# Minibinder design against an N-acetyltransferase domain-containing protein

Target, an N-acetyltransferase domain-containing protein: MAAEIINVSTEEQLQQALDIRKDVFVLEQKVPIDLEIDDYDRLESDAHHILIKSEGQYAATGRITYYNKDSAKMQRIAVRKPFRSKGIGRVLMMALEAQARELKLQYSVLDAQVQAEAFYRKLGYETISDEPFDDAGIPHVRMKKEL

Starting binder: MEELSEIDLRVVLRARFYEERQAELLAERGVTDPALYSRRFAELFSEEERRAIYREIDEAAREEAARRVRERQ

Predicted starting complex, target first:
């Protein structure tokens, strides 16, 4: 399945990423909008946003921030519902990890909703938190992968 | 099908038990629309209550995964 990987560099591309996140987190998961959008959602920020376009549609997005000097923090990973279970999430994570390697980061860290933990384990992430913790009313675990 | 490791079993069971327990608790409060679960759960249960629920679910998943692995022996 062919997918286009877009490194977000324009305001229109950023808006497309934000639209995917609003669809998934705000509309579907009912996360309050003021918790979903933050200062990393600006082109001049330190964040790097990735878009995946598939079948002529913007299907998935994610962003990288810095967890620390050696580690990326993968955040806001969203796949639109019609594109789930088609390998798009894996493509997105490969693209984000490739970008983190270009930034010379050695590790990838993320906070996974417990329902996504199995997916990240298949991609080589290991759980490093002792117990699930709350984020916006959804239980999460912290996971890490060496790049 | 492949037999999951104890750790992978715990991961799968944790997600399943959370979904089931959240739905159960919200139904007791009159919330039955899955589209509202995340927000209503955060509104109806304090952070402390949610952490306790998550701990219970994780422990139950760990115990069940261990039990299933032992039964393979």
């Amino acid at each position: 399945m062919a997918a286009e990987i877009i490194n977000v560099s324009t305001e229109e591309q950023l808006q497309q990423a934000l639209d995917i996140r609003k669809d998934v987190f705000v509309l579907e998961q009912k996360v309050p909008i003021d918790l979903e959008i933050d200062d990393y959602d600006r082109l001049e920020s330190d964040a790097h946003h990735i878009l995946i376009k598939s079948e002529g549609q913007y299907a998935a997005t994610g962003r990288i921030t810095y967890y620390n000097k050696d580690s990326a923090k993968m955040q806001r990973i969203a796949v639109r519902k019609p594109f789930r279970s088609k390998g798009i999430g894996r493509v997105l994570m490969m693209a984000l990890e490739a970008q983190a390697r270009e930034l010379k980061l050695q590790y990838s860290v993320l906070d996974a909703q417990v329902q996504a933990e199995a997916f990240y384990r298949k991609l080589g992430y290991e759980t490093i938190s002792d117990e699930p913790f709350d984020d916006a009313g959804i239980p999460h675990v912290r996971m890490k992968k060496e790049l | 099908m492949e037999e999951l490791s104890e750790i992978d079993l715990r991961v799968v069971l944790r997600a399943r038990f959370y979904e089931e327990r959240q739905a159960e608790l919200l139904a007791e409060r009159g919330v039955t629309d899955p589209a509202l679960y995340s927000r209503r759960f955060a509104e109806l249960f304090s952070e402390e209550e949610r952490r306790a629920i998550y701990r219970e679910i994780d422990e139950a998943a760990r115990e069940e995964a261990a039990r299933r692995v032992r039964e393979r022996q």

All structures and effects on binding below were computational predictions, not measurements.

## 1. A35L and R50D

Together, A35L and R50D probably impaired binding. In the binder, Arg50 on helix 3 had formed a salt bridge with target Asp134, while Ala35 on helix 2 had grazed target Glu28 and Lys30. The variant could not be placed reliably and was dropped. Two facing aspartates would plausibly repel, although Leu35 may also have contributed.

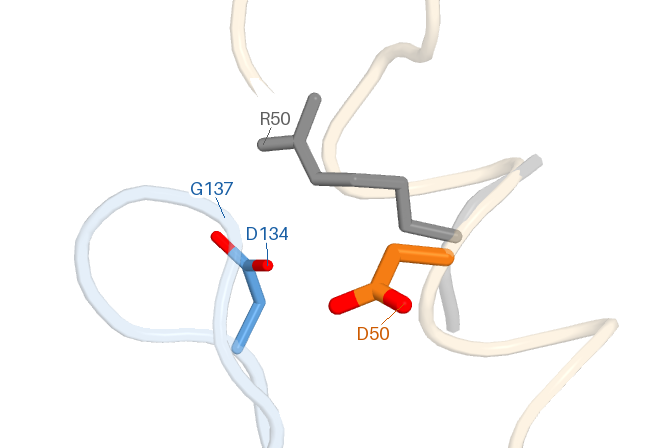
R50D overlaid on the parent's pose near target Asp134 and Gly137, with the old side chain gray, the new one orange and target residues blue. The close-ups each come from a single predicted structure, whose polar contacts are dashed; a bond that most other predictions lack is treated as absent in the text.

## 2. F41M and R50Q

The next step combined F41M and R50Q. Relative to the parent sequence, predicted affinity was lowered. Binder Phe41, on helix 2, had only brushed target Gly137, whereas a neutral glutamine at position 50 could not reproduce the salt bridge to target Asp134. Lost charge was a likely cause, but no dependable complex emerged to confirm it. The pair was discarded.

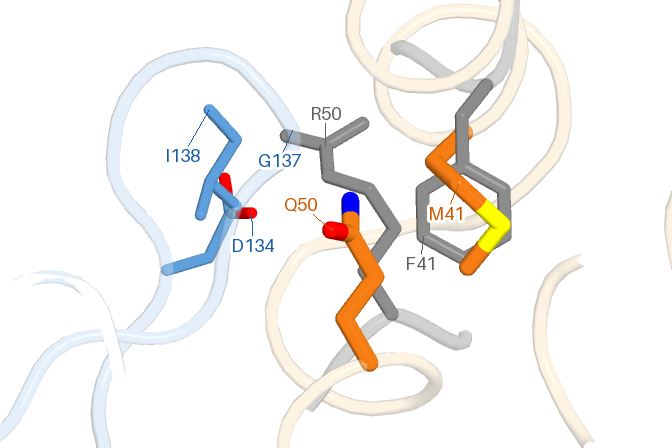
R50Q and F41M with target Asp134, Gly137 and Ile138.

## 3. R50Y

The R50Y variant seemed, in the prediction, to bind less strongly than the parent sequence. Its placement was uncertain, and it was not kept. Tyrosine offered bulk and a hydroxyl but no positive charge, so this single change suggested that the binder relied on an ion pair with target Asp134.

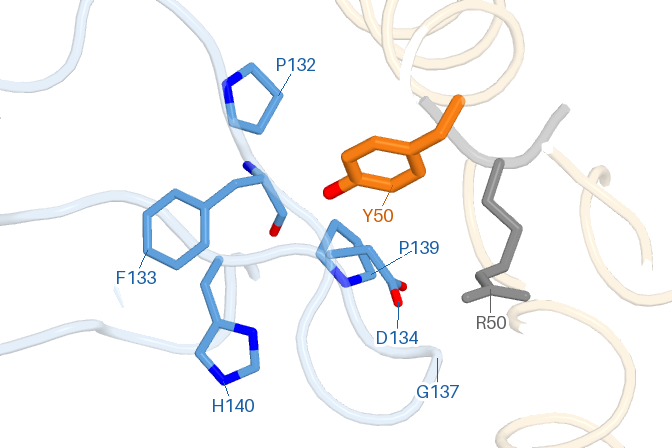
R50Y with target Phe133, Asp134, Pro139 and their neighbours.

## 4. D8Y

With D8Y, predicted binding was essentially untouched. On binder helix 1, Asp8 had formed a salt bridge with target Arg121; Tyr8 instead lay against Ala118 and Lys122 of the target. The new packing may have compensated for the lost charge pair. The parent sequence retained Asp8.

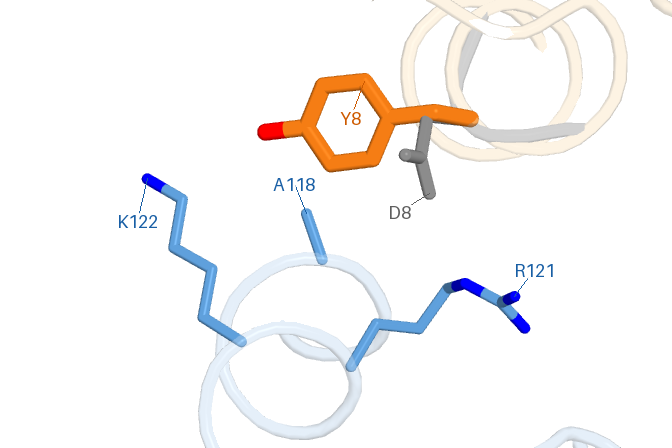
D8Y with target Ala118, Arg121 and Lys122.

## 5. F41M

F41M alone was predicted to improve binding. Methionine, like phenylalanine, only skimmed target Gly137, so the local contacts did not explain the gain. Elsewhere, binder Tyr54 picked up packing against target Pro132, perhaps because the more flexible side chain let the helices settle differently. This variant became the parent sequence, and its result pointed to R50Q as the liability in step 2.

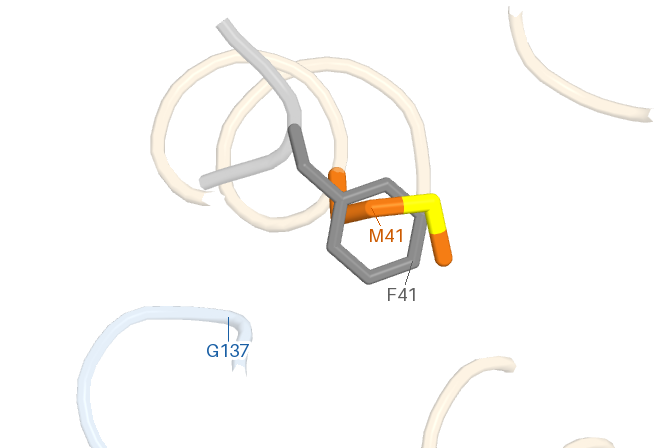
F41M beside target Gly137.

## 6. Q22N

This step introduced Q22N. Compared with the parent sequence, computed affinity fell. Gln22 on binder helix 1 had just reached target Gly137, and the shorter asparagine made no lasting contact. Binder Tyr18 gained packing against target Val114, but binder Arg14, Ala15 and Tyr54 lost theirs against target Val114, Gln115 and Phe133, respectively. A small change at the rim may thus have shifted the wider interface. Gln22 stayed.

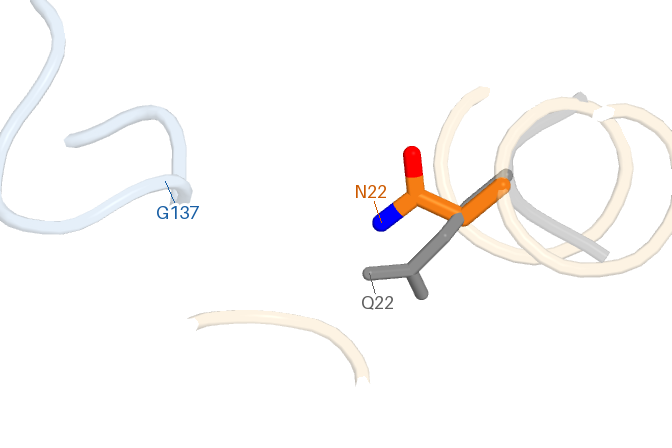
Q22N beside target Gly137.

## 7. A15I and A42S

The variant carrying A15I and A42S appeared, as modelled, to bind far less strongly than the parent sequence. Ala15 on binder helix 1 had sat against target Gln115, and Ala42 on binder helix 2 had lightly touched target Gly137. No reliable binding arrangement was found, and neither change was kept. Branched isoleucine may have been too large for the space, though its effect could not be separated from the serine's.

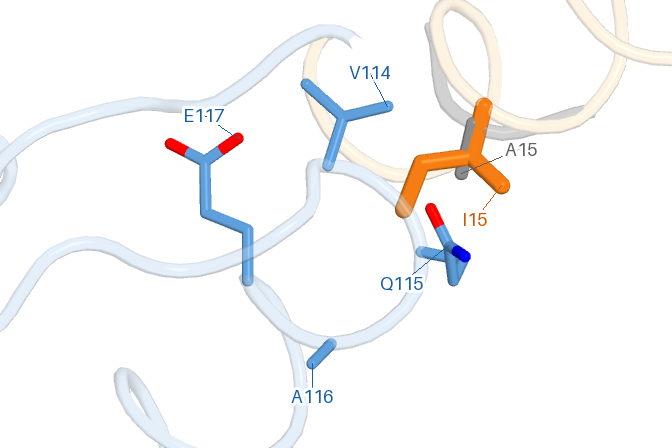
A15I overlaid on the parent's pose, with target Val114, Gln115, Ala116 and Glu117.

## 8. Y54F

With Y54F, binding was expected to stay about the same. On binder helix 3, Tyr54 had rested against target Pro132, Phe133, Asp134 and Pro139 and hydrogen-bonded to Asp134. Phenylalanine lost that bond but preserved most of the packing, exchanging target Pro132 for Ile138, while binder Ala15 lost its contact with target Gln115. The ring alone seemed sufficient in this background, but the change was not adopted.

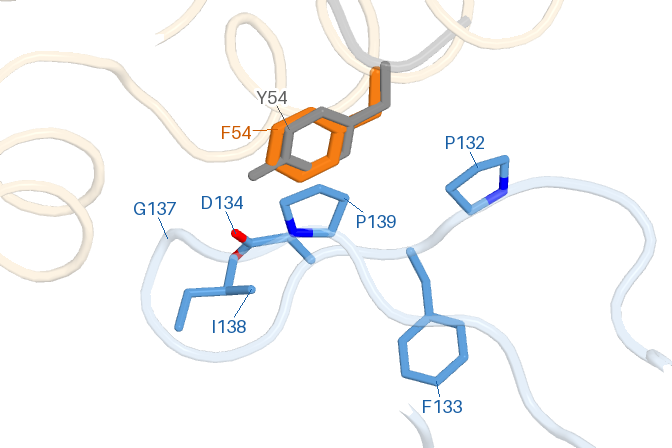
Y54F with target Pro132, Phe133, Asp134, Ile138 and Pro139.

## 9. R55K

R55K made no appreciable difference to predicted binding. Arg55 on binder helix 3 had formed a salt bridge with target Glu131, which lysine scarcely reached. Meanwhile, binder Leu36 came to rest against target Lys30. Either the bridge contributed little or the new contact offset its loss. The parent sequence kept Arg55.

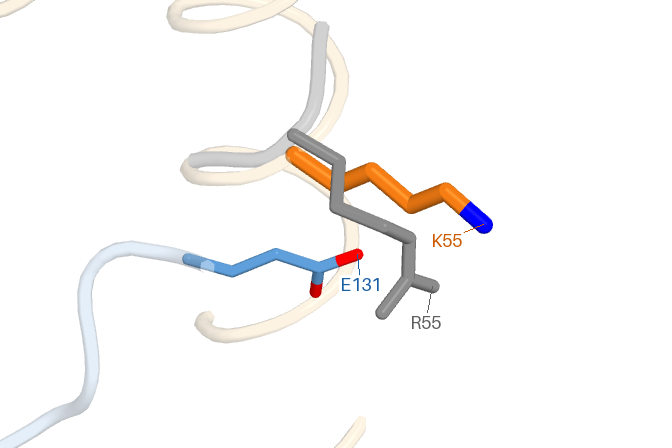
R55K beside target Glu131.

## 10. V11F and R55F

Next came V11F with R55F. Relative to the parent sequence, predicted affinity dropped sharply. Val11 on binder helix 1 had nestled against Glu117, Ala118 and Arg121 of a target helix, where a phenyl ring may not have fitted. R55F also removed the charge that paired with target Glu131. With no trustworthy model of the complex, neither change could be blamed alone, and both were dropped.

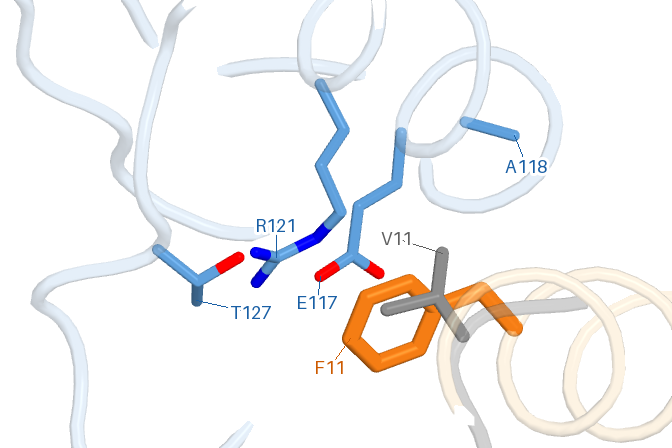
V11F with target Glu117, Ala118, Arg121 and Thr127.

## 11. L36E and R50K

The variant with L36E and R50K was predicted to bind far more strongly than the parent sequence. On binder helix 2, Leu36 had lacked a consistent partner, whereas Glu36 made glancing contact with target Lys30, a complementary charge. Binder Lys50 preserved both the packing and the salt bridge with target Asp134.

Binder Met41 also settled against target Gly137, although binder Glu47 now lay near the like-charged target Asp134. Added electrostatic attraction and a closer fit around the shorter lysine were both plausible explanations, but neither change was tested alone. Both entered the parent sequence.

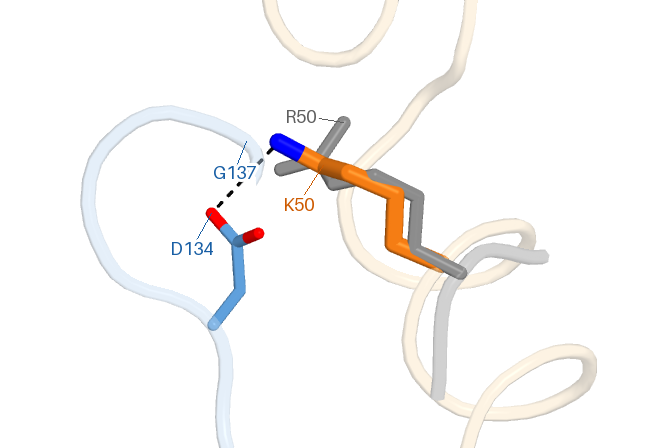
R50K with target Asp134 and Gly137.

## 12. Y18S and Y54W

With Y18S and Y54W, modelled binding was severely compromised. Tyr18 on binder helix 1 had hydrogen-bonded to the backbone of target Gly137 and leaned on target Pro139. Binder Tyr54 had covered target Phe133, Asp134, Ile138 and Pro139. Serine was probably too short to replace one ring, and tryptophan possibly too large to replace the other. The variant had no convincing docked position and was set aside.

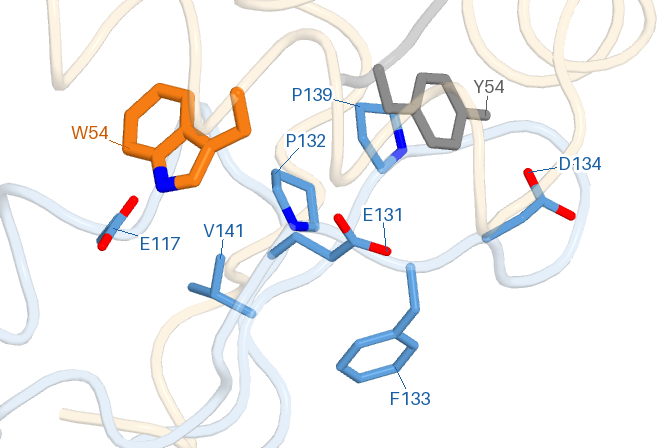
Y54W overlaid on the parent's pose, with target Pro132, Phe133, Asp134, Pro139 and nearby residues.

## 13. A15S and Y54F

A15S with Y54F probably impaired binding greatly, according to the prediction. Serine added a polar hydroxyl where binder Ala15 had fitted against target Gln115, while phenylalanine removed the hydroxyl that bonded to target Asp134. The complex could not be modelled with confidence, and the pair was rejected. Step 8 did not clear Y54F of blame, because the parent sequence had since changed.

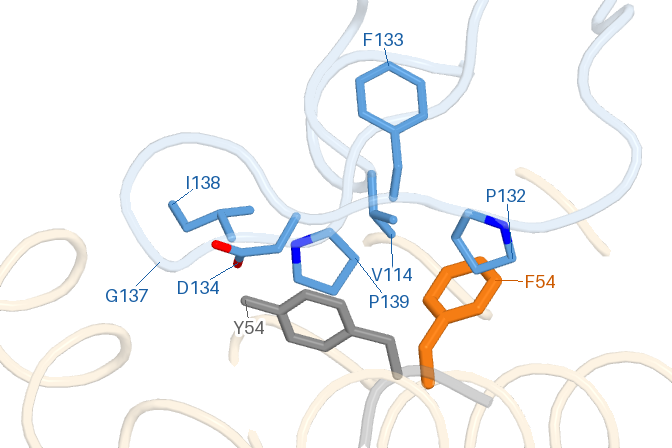
Y54F with target Val114, Phe133, Asp134, Pro139 and nearby residues.

## 14. R14S

This step made the single change R14S. Against the parent sequence, computed affinity was much lower. Arg14 on binder helix 1 had both lain against target Val114 and formed a salt bridge with target Glu117. Serine had neither the reach nor the charge for these roles, which probably explained why no well-defined complex was obtained. Arg14 was retained.

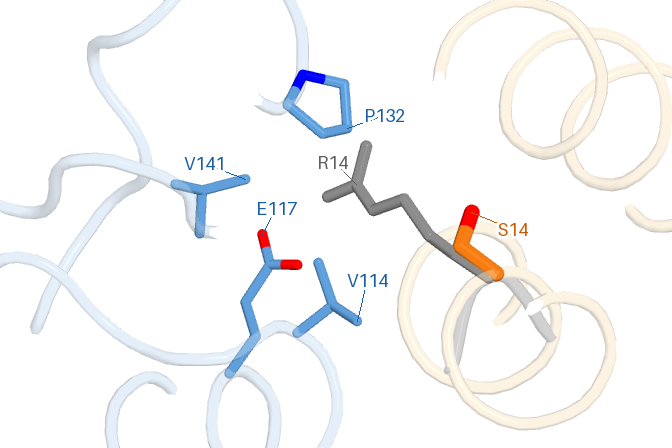
R14S overlaid on the parent's pose, with target Val114, Glu117, Pro132 and Val141.

## 15. Y54F

Made alone in the current background, the Y54F variant was predicted to bind far less strongly than the parent sequence. Binder Phe54 still contacted target Phe133, Asp134, Ile138 and Pro139, and binder Tyr18 gained packing against target Val114, but the hydrogen bond to target Asp134 was gone.

The same change had been neutral in step 8. The hydroxyl may have mattered more once binder Lys50 and Glu47 lay beside that aspartate, although the contacts did not establish this. Y54F could therefore have accounted for step 13 without A15S. Tyr54 stayed.

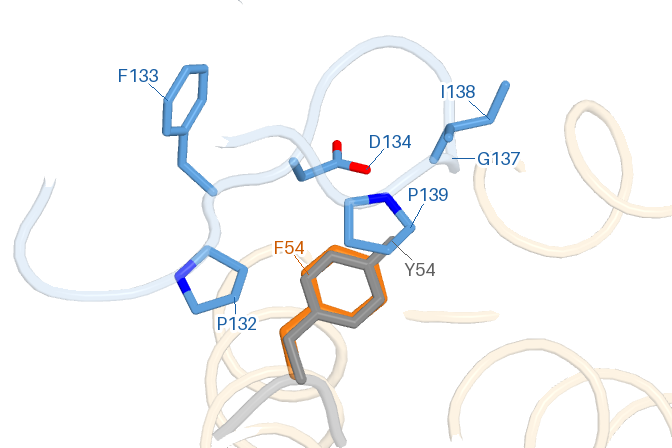
Y54F with target Phe133, Asp134, Ile138 and Pro139.

## 16. K50H

With K50H, binding was expected to be badly compromised. Binder Lys50 had supplied a salt bridge to target Asp134, and histidine, shorter and mostly uncharged at neutral pH, was probably a poor substitute. As with aspartate, glutamine and tyrosine here, the binder could not be positioned reliably. Lys50 was kept.

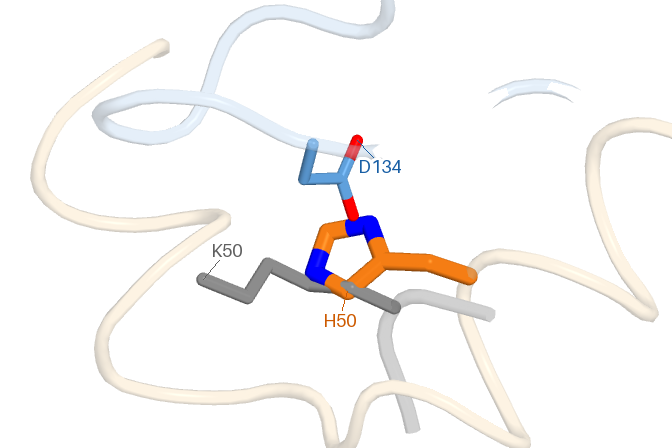
K50H beside target Asp134.

## 17. T32S and E47Q

T32S and E47Q together improved predicted binding. On binder helix 3, Glu47 had held a negative charge close to target Asp134; neutral Gln47 instead packed against that residue and hydrogen-bonded to it. Position 32, in a binder loop, had no persistent target contact before or after. Replacing repulsion with a hydrogen bond was the likelier explanation, though no variant isolated it. Both changes were carried forward.

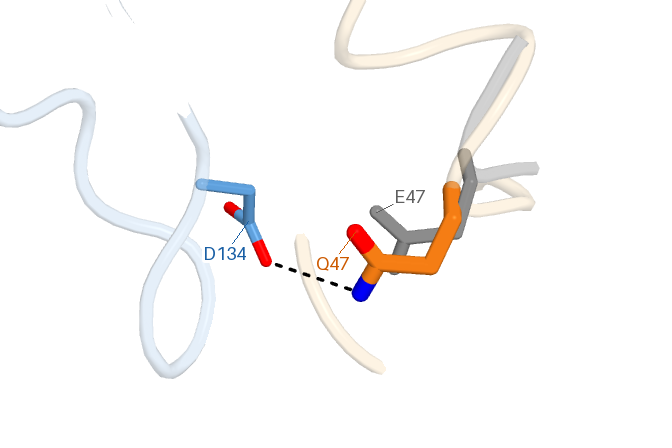
E47Q beside target Asp134.

## 18. Y18F and M41Q

This step paired Y18F with M41Q. Relative to the parent sequence, predicted affinity was lowered. Binder Phe18 stayed against target Pro139 but lost the hydrogen bond to the backbone of target Gly137. Binder Gln41 and Tyr37 each bonded to that backbone instead, and Gln41 extended its packing to target Ala136.

Binder Ala35 also gained contact with target Lys30, but binder Arg14 and Ser38 lost their packing against target Val114 and Ile138, respectively. The new contacts apparently did not make up for those lost, and neither change was kept.

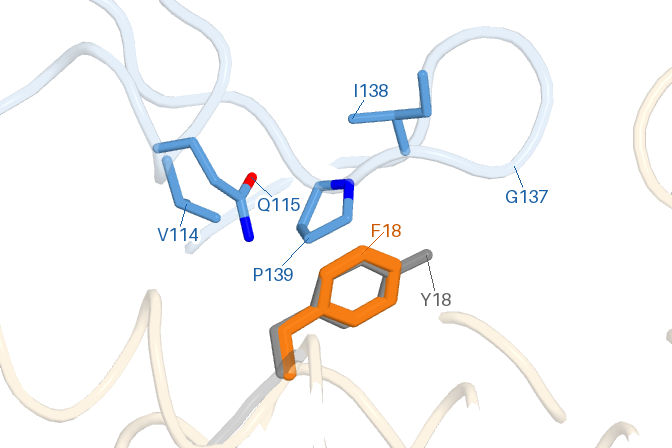
Y18F with target Val114, Gln115, Gly137, Ile138 and Pro139.

## The best design and what the predictions favored

The best design came from step 17 and carried T32S, L36E, F41M, E47Q and R50K. It had a confidently modelled interface and was predicted to bind far better than the starting binder.

Final binder: MEELSEIDLRVVLRARFYEERQAELLAERGVSDPAEYSRRMAELFSQEEKRAIYREIDEAAREEAARRVRERQ

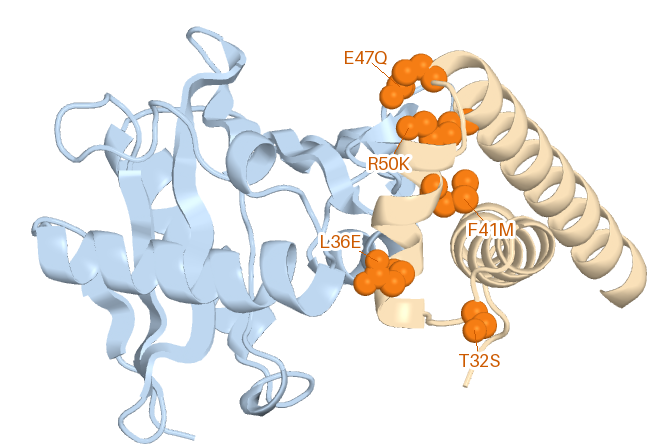
The final complex, with the target pale blue, the binder pale orange and side chains that differ from the start as orange spheres.

The predictions favored surrounding target Asp134 with complementary groups from binder helix 3: a long, positive side chain at 50, a neutral amide at 47, and tyrosine at 54, whose ring also covered the neighbouring target residues. On binder helix 1, they favored Arg14 against target Val114 and Glu117, Tyr18 against target Gly137 and Pro139, and glutamine over asparagine at 22. On binder helix 2, they favored Met41 beside target Gly137 and, together with Lys50, Glu36 near target Lys30. Binder positions 8 and 55 each tolerated a change that gave up a salt bridge.

The clearest things to avoid in the binder were losing the positive charge at 50, cutting Arg14 back to serine, and removing the Tyr54 hydroxyl once Glu36 and Lys50 were present. Paired changes argued more tentatively against an acid at 47, replacing Tyr18, and adding bulk at Val11 or Ala15, where compact side chains met the target helix.